# An antibody Fv against a Lachnospiraceae CBS domain-containing protein

The target is a CBS domain-containing protein from Lachnospiraceae.

Target sequence: MNVMAMLKPKCSTTYLHDTDSLRDGLHIMHESGYSAVPVVDAEGRYVGTVKEGDFLWNMMDNGIATLDSRQVKDILKTDWNLAVTDEEGMSTLIERALSQNFVPMVDDRNCYIGIITRRDIIQNILNKRIDSRYIVLPKEAGSFQTK

Starting Fv, with heavy (HC) and light (LC) chains each numbered sequentially: VH: QVQLQESGPGLVKPSETLSLTCTVSGGSISNALYQWGWIRQPPGKGLEWIGSIYYSGYPYYNPSLKSRVTISVDTSKNQFSLKMNSMTAADTAVYYCARLVYKKVDDDDGLHSETFDYWGQGTLVTVSS VL: QSALTQPPSVSGAPGQRVAISCTGSSANTGAYDFVHWYQQLPRTAPKLLIYGNDKRASGVPDRFSGSQSGTSASLVITGLQPEDEADYFCQSHDVKLDAEVFGTGTKVTVL

A model of the two together, with the target as the first chain:
């Protein structure tokens, strides 16, 4: 099974740098319309996924002025949206689709190369089990790339 | 309207360092949505991406040139710069600065692409003894 | 860094249709990424023509159209005009290199 066929490449996705100010990060997410995006470090390695809620709770807890003084790495939660490599099987991706809107993909150096969306995983399952000409997944409001 | 203009020497001696500056006018370089890039074109040949940078200082480089290239930003002057070490005759080219921007390619799916939407006029750099 | 392959030249008479191919690999022009096209008139900087495989940039006439299938992309000019005589470059992102890659370029000649 070739998971690379489902990959949305890094350059087509919205992602943040861990040293971005919270103001810049929120600006980028607002323009993209995404509610959660991958975060990379200076070497391009995947370090986690940040959600709009993470920005919200920082403002509630620490005040709006911290948008300019704190960085994305200061609000990032690191252990919930783990990345996969191209060696992962379909069963791993299906398990991730149960709880996550997208799965980050990395290379052998842990560098971020893109995402696989829940929609693409589900569409792949349907294509293998039933004729997809008659069943087309609905586009999800607020989803991360729904093609 | 945003405009970009390259400046720097047109002649560089072999083994020396090229230093070019791109001045941005009609808009601010300090925008988190854009990258500021350098592309070159040897006479009569195609385009080669050199690298790009966010205004925060976060750079991306062509792997084939990375060992001798540095791109930097000076937000106080609304400028970004290219330094390329160890110049040879093969580096003779027109050097362009350009803006790399997200362009939405599908409103429903939220997909974007990065394209070079504004280009400078280009400056010819000749490497000659 | 590998370049995207384009034919060196194509030609056509005014009013005719020409097509320019851009061929890469699964790492760049395949289903993973979008292909963009630039027009470079003689002695000028390149200008964005088509982005995201098939979207025309502002001010680009509808006789220019783009498409992508497999590891190949195509730029089509219908109703060829003398002012379309230029060099045309495709561009895509290479996932393995994490780099922008341009095509080898195609000169369009209007006969």
């Amino acid at each position: 099974m070739n998971v690379m066929a489902m990959l949305k490449p890094k350059c087509s996705t919205t992602y943040l740098h861990d040293t971005d100010s919270l103001r810049d990060g929120l600006h980028i997410m607002h323009e993209s319309g995404y509610s959660a995006v991958p975060v990379v470090d200076a070497e391009g390695r995947y370090v986690g996924t940040v959600k709009e809620g993470d920005f919200l709770w920082n403002m509630m807890d620490n005040g709006i002025a911290t948008l300019d003084s704190r960085q994305v790495k200061d609000i990032l939660k690191t252990d919930w949206n783990l990345a996969v490599t191209d060696e992962e099987g379909m069963s791993t991706l299906i398990e991730r689709a149960l709880s996550q809107n997208f799965v980050p993909m990395v290379d052998d150096r842990n560098c971020y190369i893109g995402i696989i969306t829940r929609r693409d995983i589900i569409q792949n399952i349907l294509n293998k089990r039933i004729d997809s000409r008659y069943i087309v997944l609905p586009k999800e409001a607020g989803s991360f790339q729904t093609k | 309207q945003v405009q970009l203009q390259e400046s720097g020497p047109g002649l560089v001696k072999p083994s020396e360092t090229l230093s070019l500056t791109c001045t941005v006018s009609g808009g601010s370089i300090s925008n988190a949505l854009y990258q500021w890039g350098w592309i070159r074109q040897p006479p009569g040949k195609g385009l080669e991406w050199i690298g790009s940078i966010y205004y925060s200082g976060y750079p991306y480089y062509n792997p084939s040139l990375k060992s001798r290239v540095t791109i930097s930003v000076d937000t106080s002057k609304n400028q970004f710069s290219l330094k390329m070490n160890s110049m040879t005759a093969a580096d003779t080219a027109v050097y362009y600065c350009a803006r790399l921007v997200y362009k939405k390619v599908d409103d429903d799916d939220g997909l974007h692409s990065e394209t070079f939407d504004y280009w400078g006029q280009g400056t010819l750099v000749t490497v000659s003894s | 860094q590998s370049a995207l392959t384009q034919p060196p030249s194509v030609s056509g008479a005014p009013g005719q249709r020409v097509a320019i191919s851009c061929t890469g690999s699964s790492a760049n022009t395949g289903a993973y990424d979008f292909v963009h096209w630039y027009q470079q008139l003689p002695r000028t900087a390149p200008k964005l023509l088509i982005y995201g495989n098939d979207k025309r940039a502002s001010g680009v006439p509808d006789r220019f159209s783009g498409s992508q299938s497999g590891t190949s992309a195509s730029l089509v000019i219908t109703g060829l005009q003398p002012e379309d005589e230029a060099d045309y470059f495709c561009q895509s992102h290479d996932v393995k290199l994490d780099a922008e890659v341009f095509g080898t370029g195609t000169k369009v000649t209007v006969l």

All structures here are computed, so every effect on binding is a prediction, not a measurement.

## The heavy-chain loops and CDR-L1

Round 1 changes HC tyrosine 58 to leucine and HC aspartate 109 to leucine. Tyr58, in CDR-H2, lies against target His17, Asp41 and Ala42 and hydrogen-bonds to the backbone of the last two. Asp109, in CDR-H3, only grazes target Tyr34 and Lys139. Our calculations indicate that the pair strongly disfavors complex formation, so the start remains the working design. The variant has no reliable placement. Leucine cannot make tyrosine's side-chain hydrogen bonds, which may be part of the cost.

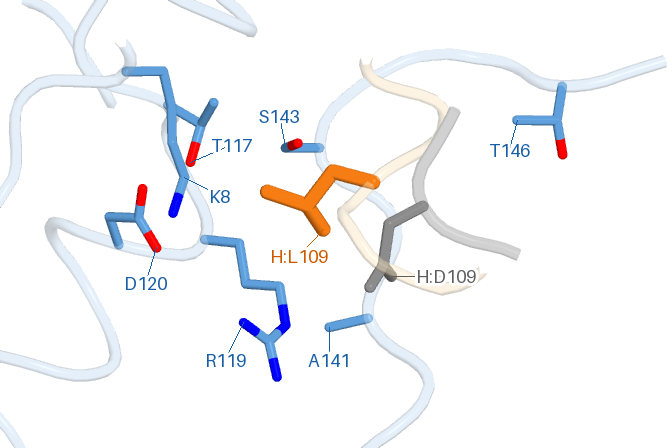
HC aspartate 109 to leucine near target Lys8, Arg119 and Asp120, with the old side chain gray, the new one orange and target residues blue. The close-ups each come from a single predicted structure, whose polar contacts are dashed; some don't hold up in repeat predictions, and the text doesn't count them.

Round 2 takes HC asparagine 31 to isoleucine and HC aspartate 109 to lysine. Asn31, in CDR-H1, brushes target His27, and Asp109 has the same faint contacts as before. Modeling suggests much looser binding than the working design, and both are dropped. No dependable pose emerges. Charge reversal at HC 109 could matter, but such light contacts do not explain the loss.

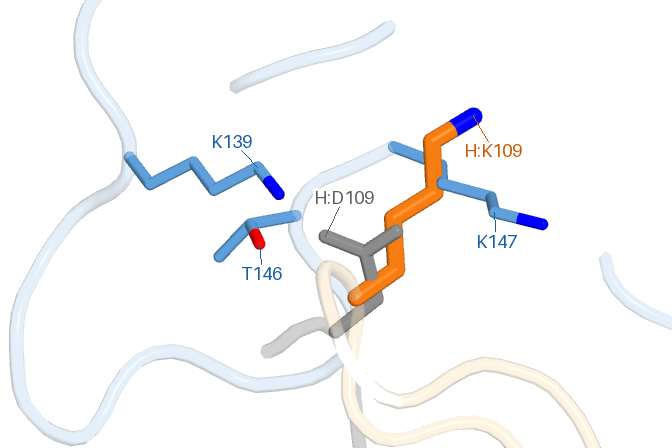
HC aspartate 109 to lysine, overlaid on the earlier pose, with target Lys139, Thr146 and Lys147.

Round 3 pairs HC leucine 33 to isoleucine with LC tyrosine 32 to proline. Leu33 rests on the target helix carrying His27, Ile28 and Glu31, while Tyr32, in CDR-L1, meets target Pro9. A quick pass predicts badly weakened binding, so neither stays. The model cannot place this Fv with confidence. Isoleucine branches closer to the backbone, and proline removes a ring face while constraining the loop, so either could spoil the fit.

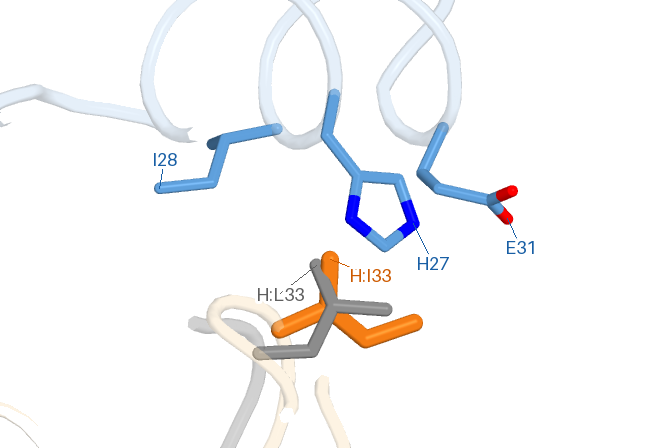
HC leucine 33 to isoleucine beside target His27, Ile28 and Glu31.

Round 4 changes HC valine 101 to aspartate and LC aspartate 33 to histidine. Val101, in CDR-H3, has no consistent target contact, and Asp33 just reaches target Pro9. The calculations favor complex formation, and this becomes the working design. His33 now sits against Pro9, while Asp101 stays clear of the target.

Elsewhere, HC Tyr102 gains a hydrogen bond to target Thr14, HC Asp109 meets target Lys8, and HC Leu111 meets target Ser12. LC Phe34 leaves Ser12, and LC Asp98 loses its salt bridge to target Lys10. A ring against proline and a repositioned CDR-H3 could both contribute.

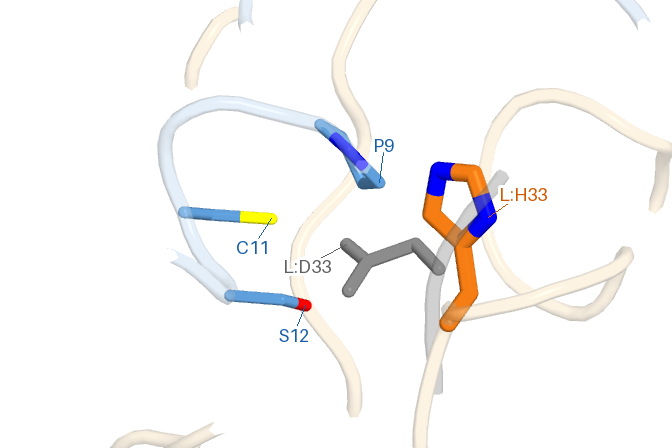
LC aspartate 33 to histidine with target Pro9, Cys11 and Ser12.

## CDR-H3 and CDR-H2

Round 5 takes HC leucine 111 to tyrosine and HC histidine 112 to leucine. Leu111 contacts target Lys8 and Ser12, and His112 shares a backbone-to-backbone hydrogen bond with Ser12. The model suggests far weaker binding, leaving the working design in place. There is no trustworthy pose. Leucine could still make that backbone bond, so crowding by tyrosine or a changed loop shape seems a likelier cause.

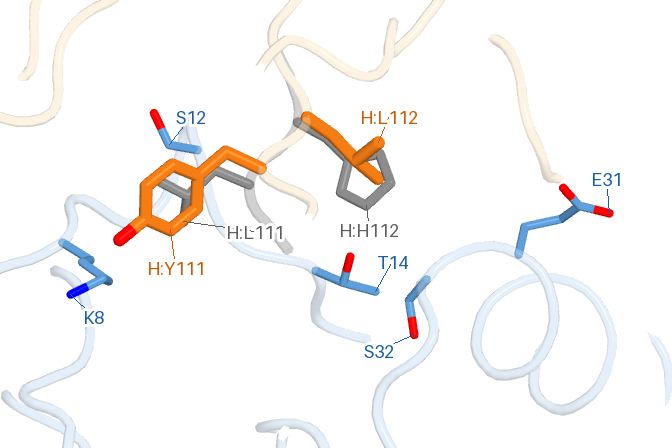
HC leucine 111 to tyrosine and histidine 112 to leucine, overlaid on the earlier pose, with target Lys8, Ser12, Thr14, Glu31 and Ser32.

Round 6 combines HC tyrosine 58 to aspartate with HC tyrosine 102 to isoleucine. Here Tyr58 touches target His17 and Ala42 and hydrogen-bonds to target Asp18, while Tyr102 bonds to target Thr14. At a quick look, predicted binding suffers greatly, and the pair is discarded. The placement becomes uncertain. Two hydrogen-bonding rings disappear together, and the new carboxylate would probably face an already acidic patch.

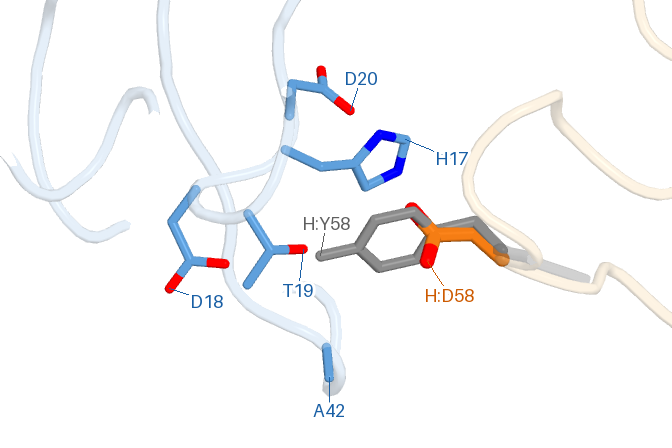
HC tyrosine 58 to aspartate, overlaid on the earlier pose, with target His17, Asp18, Asp20 and Ala42.

Round 7 changes HC tyrosine 60 to histidine and HC aspartate 109 to glutamate. Tyr60 hydrogen-bonds to target Tyr15 and His17 and leans on His17. Asp109 touches target Lys8 and bonds through its backbone to target Tyr34. The calculations come out about neutral for complex formation, so the working design stands.

His60 hardly reaches its partners. Glu109 keeps the old contacts and adds salt bridges to target Lys8 and Arg119, though it also nears the like charge of target Asp120. LC Phe34 returns to target Ser12. These gains may offset the loss at HC 60.

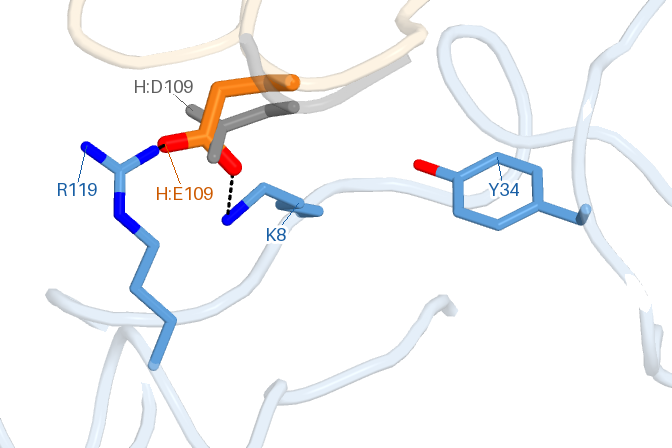
HC aspartate 109 to glutamate with target Lys8, Tyr34 and Arg119.

Round 8 takes HC glycine 110 to lysine and HC phenylalanine 116 to serine. Gly110 skims target Tyr34, and Phe116 has no lasting target contact. The modeled complex suggests tighter binding, and both mutations carry forward. Lys110 lies along target Gly33 and Tyr34, and LC Phe34 regains target Ser12. Lysine's long carbon chain plausibly covers surface that glycine leaves bare. Ser116 makes no steady contact, but an indirect contribution cannot be excluded.

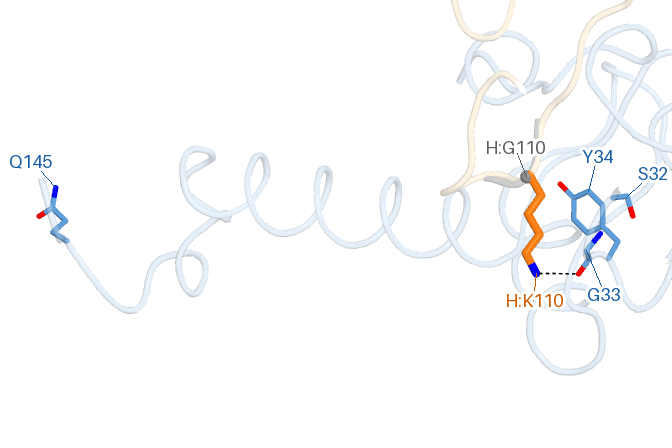
HC glycine 110 to lysine with target Ser32, Gly33 and Tyr34.

## The aromatic rim and CDR-H3

Round 9 changes HC tyrosine 54 to glutamine and LC histidine 33 back to aspartate. Tyr54, in CDR-H2, packs against target His17, and His33 against target Pro9. A quick pass predicts a large drop in binding, so neither is kept.

Gln54 scarcely touches His17. Asp33 holds Pro9 and adds a hydrogen bond to target Ser12, but HC Tyr102 loses its bond to target Thr14, and LC Tyr32 its backbone bond to Ser12. The new bond apparently cannot compensate for those losses and the two missing rings.

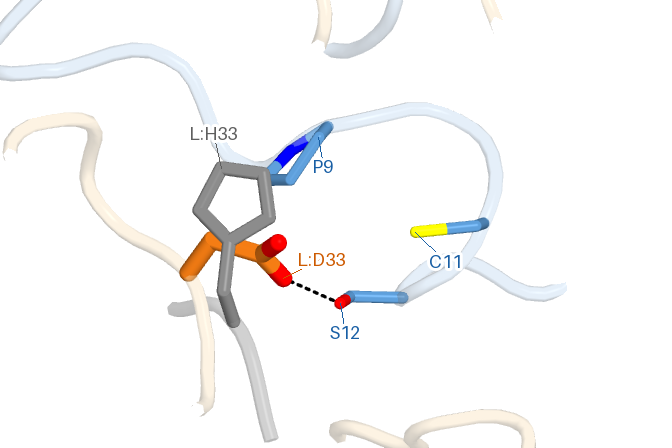
LC histidine 33 to aspartate with target Pro9, Cys11 and Ser12.

Round 10 pairs HC tyrosine 55 to phenylalanine with LC tyrosine 32 to threonine. Tyr55 both contacts and hydrogen-bonds to target Asp24. Tyr32 does the same with target Lys8, and its backbone bonds to target Ser12. Our calculations weigh heavily against complex formation, and the working design is unchanged. No convincing pose remains. Phenylalanine lacks a hydroxyl for Asp24, and threonine has little of tyrosine's reach, so both are suspects.

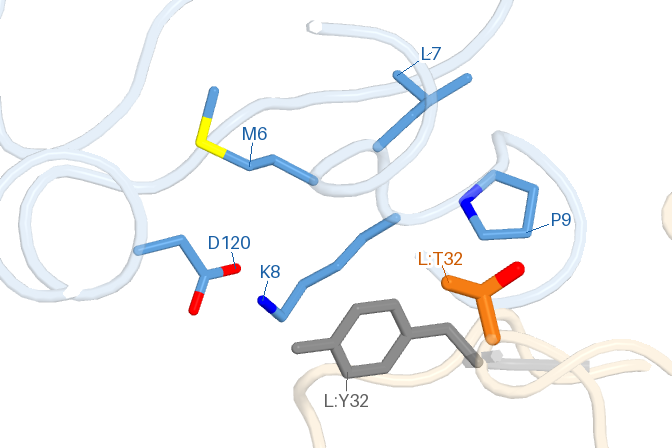
LC tyrosine 32 to threonine, overlaid on the earlier pose, with target Leu7, Lys8 and Pro9.

Round 11 takes HC tyrosine 58 to leucine and HC lysine 110 to arginine. Tyr58 touches target His17 and Ala42 and bonds to the backbone of target Asp41 and Ala42, while Lys110 covers target Gly33 and Tyr34. Modeling suggests much looser binding, and the pair is set aside. The pose is again unreliable. Tyr58 has now been replaced alongside three different mutations, always with a large predicted loss, which implicates it without isolating it.

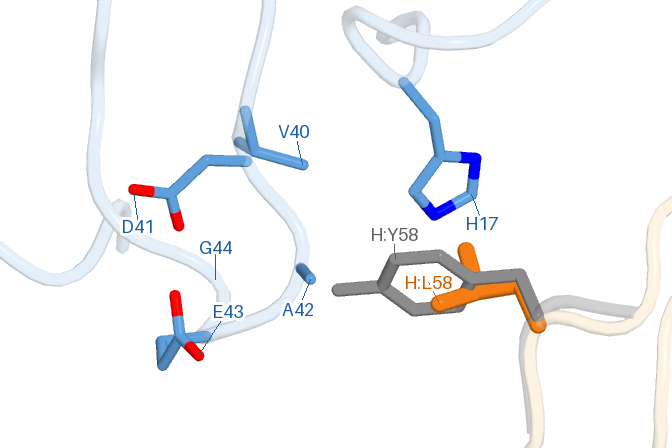
HC tyrosine 58 to leucine, overlaid on the earlier pose, with target His17, Asp41 and Ala42.

Round 12 changes HC tyrosine 54 to leucine and HC histidine 112 to tyrosine. Tyr54 rests on target His17. His112 touches target Thr13 and bonds to the backbone of target Ser12 through both its side chain and its main chain. In brief, predicted binding falls sharply, and both are dropped. The model settles on no clear placement. As in round 9, His17 may miss the flat ring at HC 54, though the bulkier Tyr112 could share the blame.

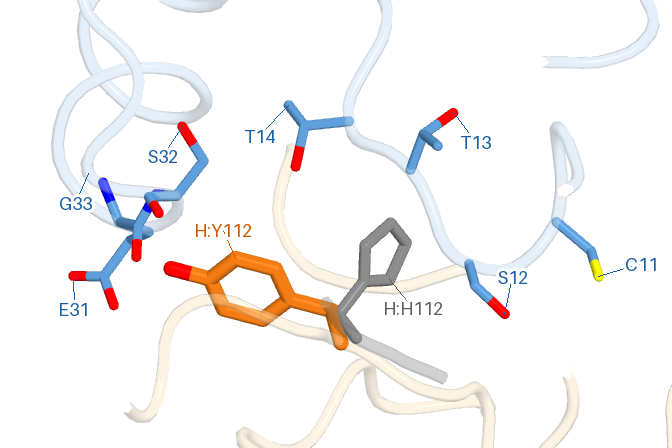
HC histidine 112 to tyrosine, overlaid on the earlier pose, with target Ser12, Thr13, Glu31 and Ser32.

## CDR-H3 and its neighboring loops

Round 13 combines HC glutamate 114 to tryptophan with LC glutamate 100 to alanine. Neither glutamate, in CDR-H3 and CDR-L3 respectively, holds a steady target contact. The calculations favor complex formation, making this the working design.

Trp114 only brushes target Cys11, and Ala100 stays out of contact. HC Tyr102 now bonds to the backbone of target Thr13 and Thr14, while HC His112 leaves Thr13. The new side chains' contacts explain little, so loop positioning or the removal of two negative charges may be responsible.

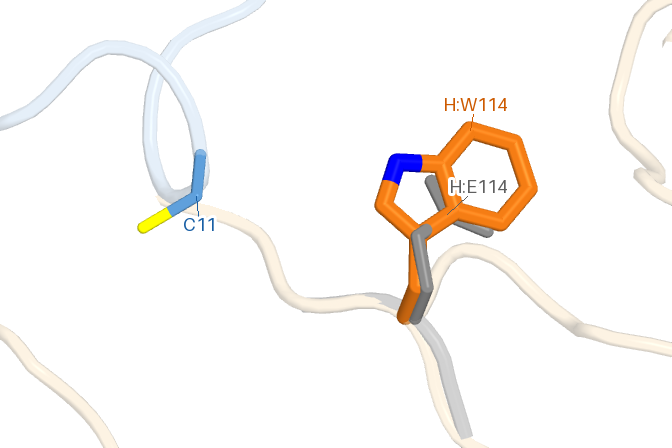
HC glutamate 114 to tryptophan near target Cys11.

Round 14 takes HC tyrosine 60 to phenylalanine and HC histidine 112 to tyrosine. Tyr60 bonds to target Tyr15 and His17 and contacts the His17 ring, while His112 has its backbone bond to target Ser12. The modeled complex suggests looser binding, so neither carries forward.

Phe60 nearly loses touch with both partners. Tyr112 keeps the Ser12 bond, touches target Ser32, and bonds to the backbone of target Glu31 and Ser32. Losing the hydroxyl at HC 60 is the more visible cost, although Tyr112 appears in two weakened variants and cannot be cleared.

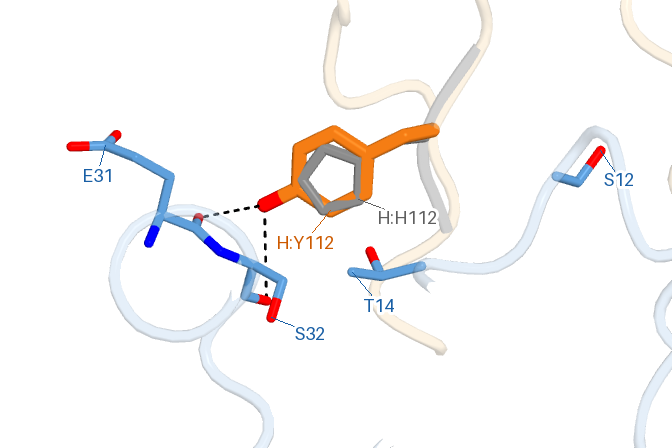
HC histidine 112 to tyrosine with target Ser12, Thr14, Glu31 and Ser32.

Round 15 changes HC tyrosine 102 to arginine and HC leucine 111 to histidine. Tyr102 bonds to the backbone of target Thr13 and Thr14, and Leu111 contacts target Lys8 and Ser12. A quick pass predicts about the same binding, and the working design stays.

Arg102 bonds to Thr14 and forms a salt bridge with target Glu31. His111 touches and bonds to Lys8, and LC Tyr32 gains a Lys8 bond too. However, HC Asp109 no longer packs against Lys8, and Tyr32 loses its backbone bond to Ser12. The exchange looks roughly even.

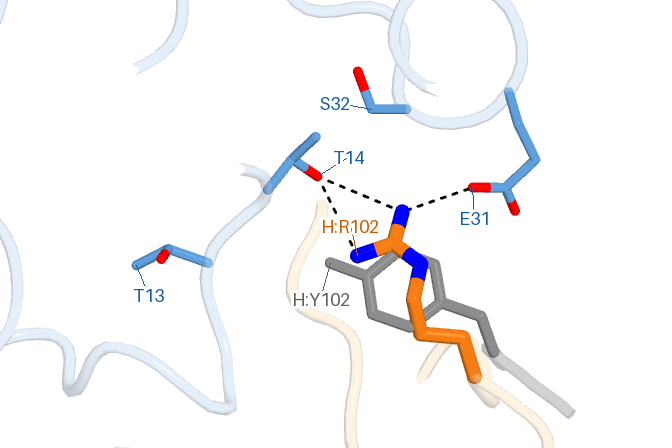
HC tyrosine 102 to arginine with target Thr13, Thr14, Glu31 and Ser32.

## The whole interface

The best design comes from round 13, with a confidently modeled interface and far better predicted binding than the start. It carries HC Asp101, Lys110, Trp114 and Ser116, plus LC His33 and Ala100.

Final Fv: VH: QVQLQESGPGLVKPSETLSLTCTVSGGSISNALYQWGWIRQPPGKGLEWIGSIYYSGYPYYNPSLKSRVTISVDTSKNQFSLKMNSMTAADTAVYYCARLDYKKVDDDDKLHSWTSDYWGQGTLVTVSS VL: QSALTQPPSVSGAPGQRVAISCTGSSANTGAYHFVHWYQQLPRTAPKLLIYGNDKRASGVPDRFSGSQSGTSASLVITGLQPEDEADYFCQSHDVKLDAAVFGTGTKVTVL

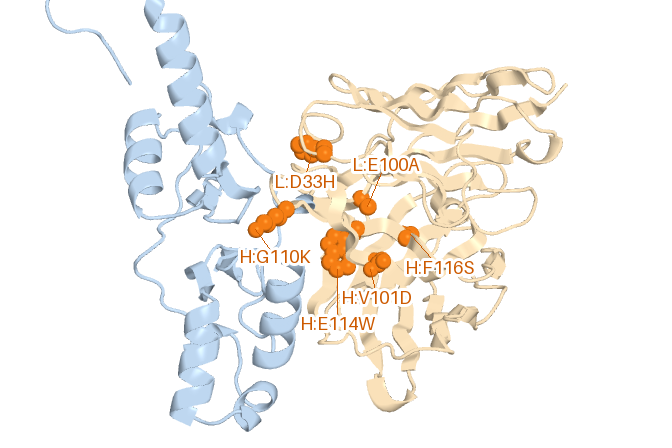
The final complex, with the target pale blue, the binder pale orange and side chains that differ from the start as orange spheres.

Because the mutations all come in pairs, preferences at single positions are inferences. The predictions favor keeping the CDR-H2 tyrosines: HC Tyr54, Tyr58 and Tyr60 around target His17, and HC Tyr55 on target Asp24. The last three offer hydrogen-bonding hydroxyls as well as rings. HC Ala32 and Leu33 supply nonpolar contact with the helix around target Ile28.

Along target Lys8 to Thr14, the models favor rings at LC 32 to 34, an acid at HC 109 for Lys8, and a long hydrogen-bond donor at HC 102. HC Leu111 and the backbone of HC His112 meet target Ser12, while LC His93 touches target Cys11 and LC Asp98 pairs with target Lys10. HC Lys110 suits target Gly33 and Tyr34.

The predictions argue against removing the rings at HC 54, HC 58 or LC 32, deleting the hydroxyls at HC 55 or 60, or giving up the acid at HC 109. They also caution against trading established contacts for new hydrogen bonds, which alone do not ensure stronger modeled binding.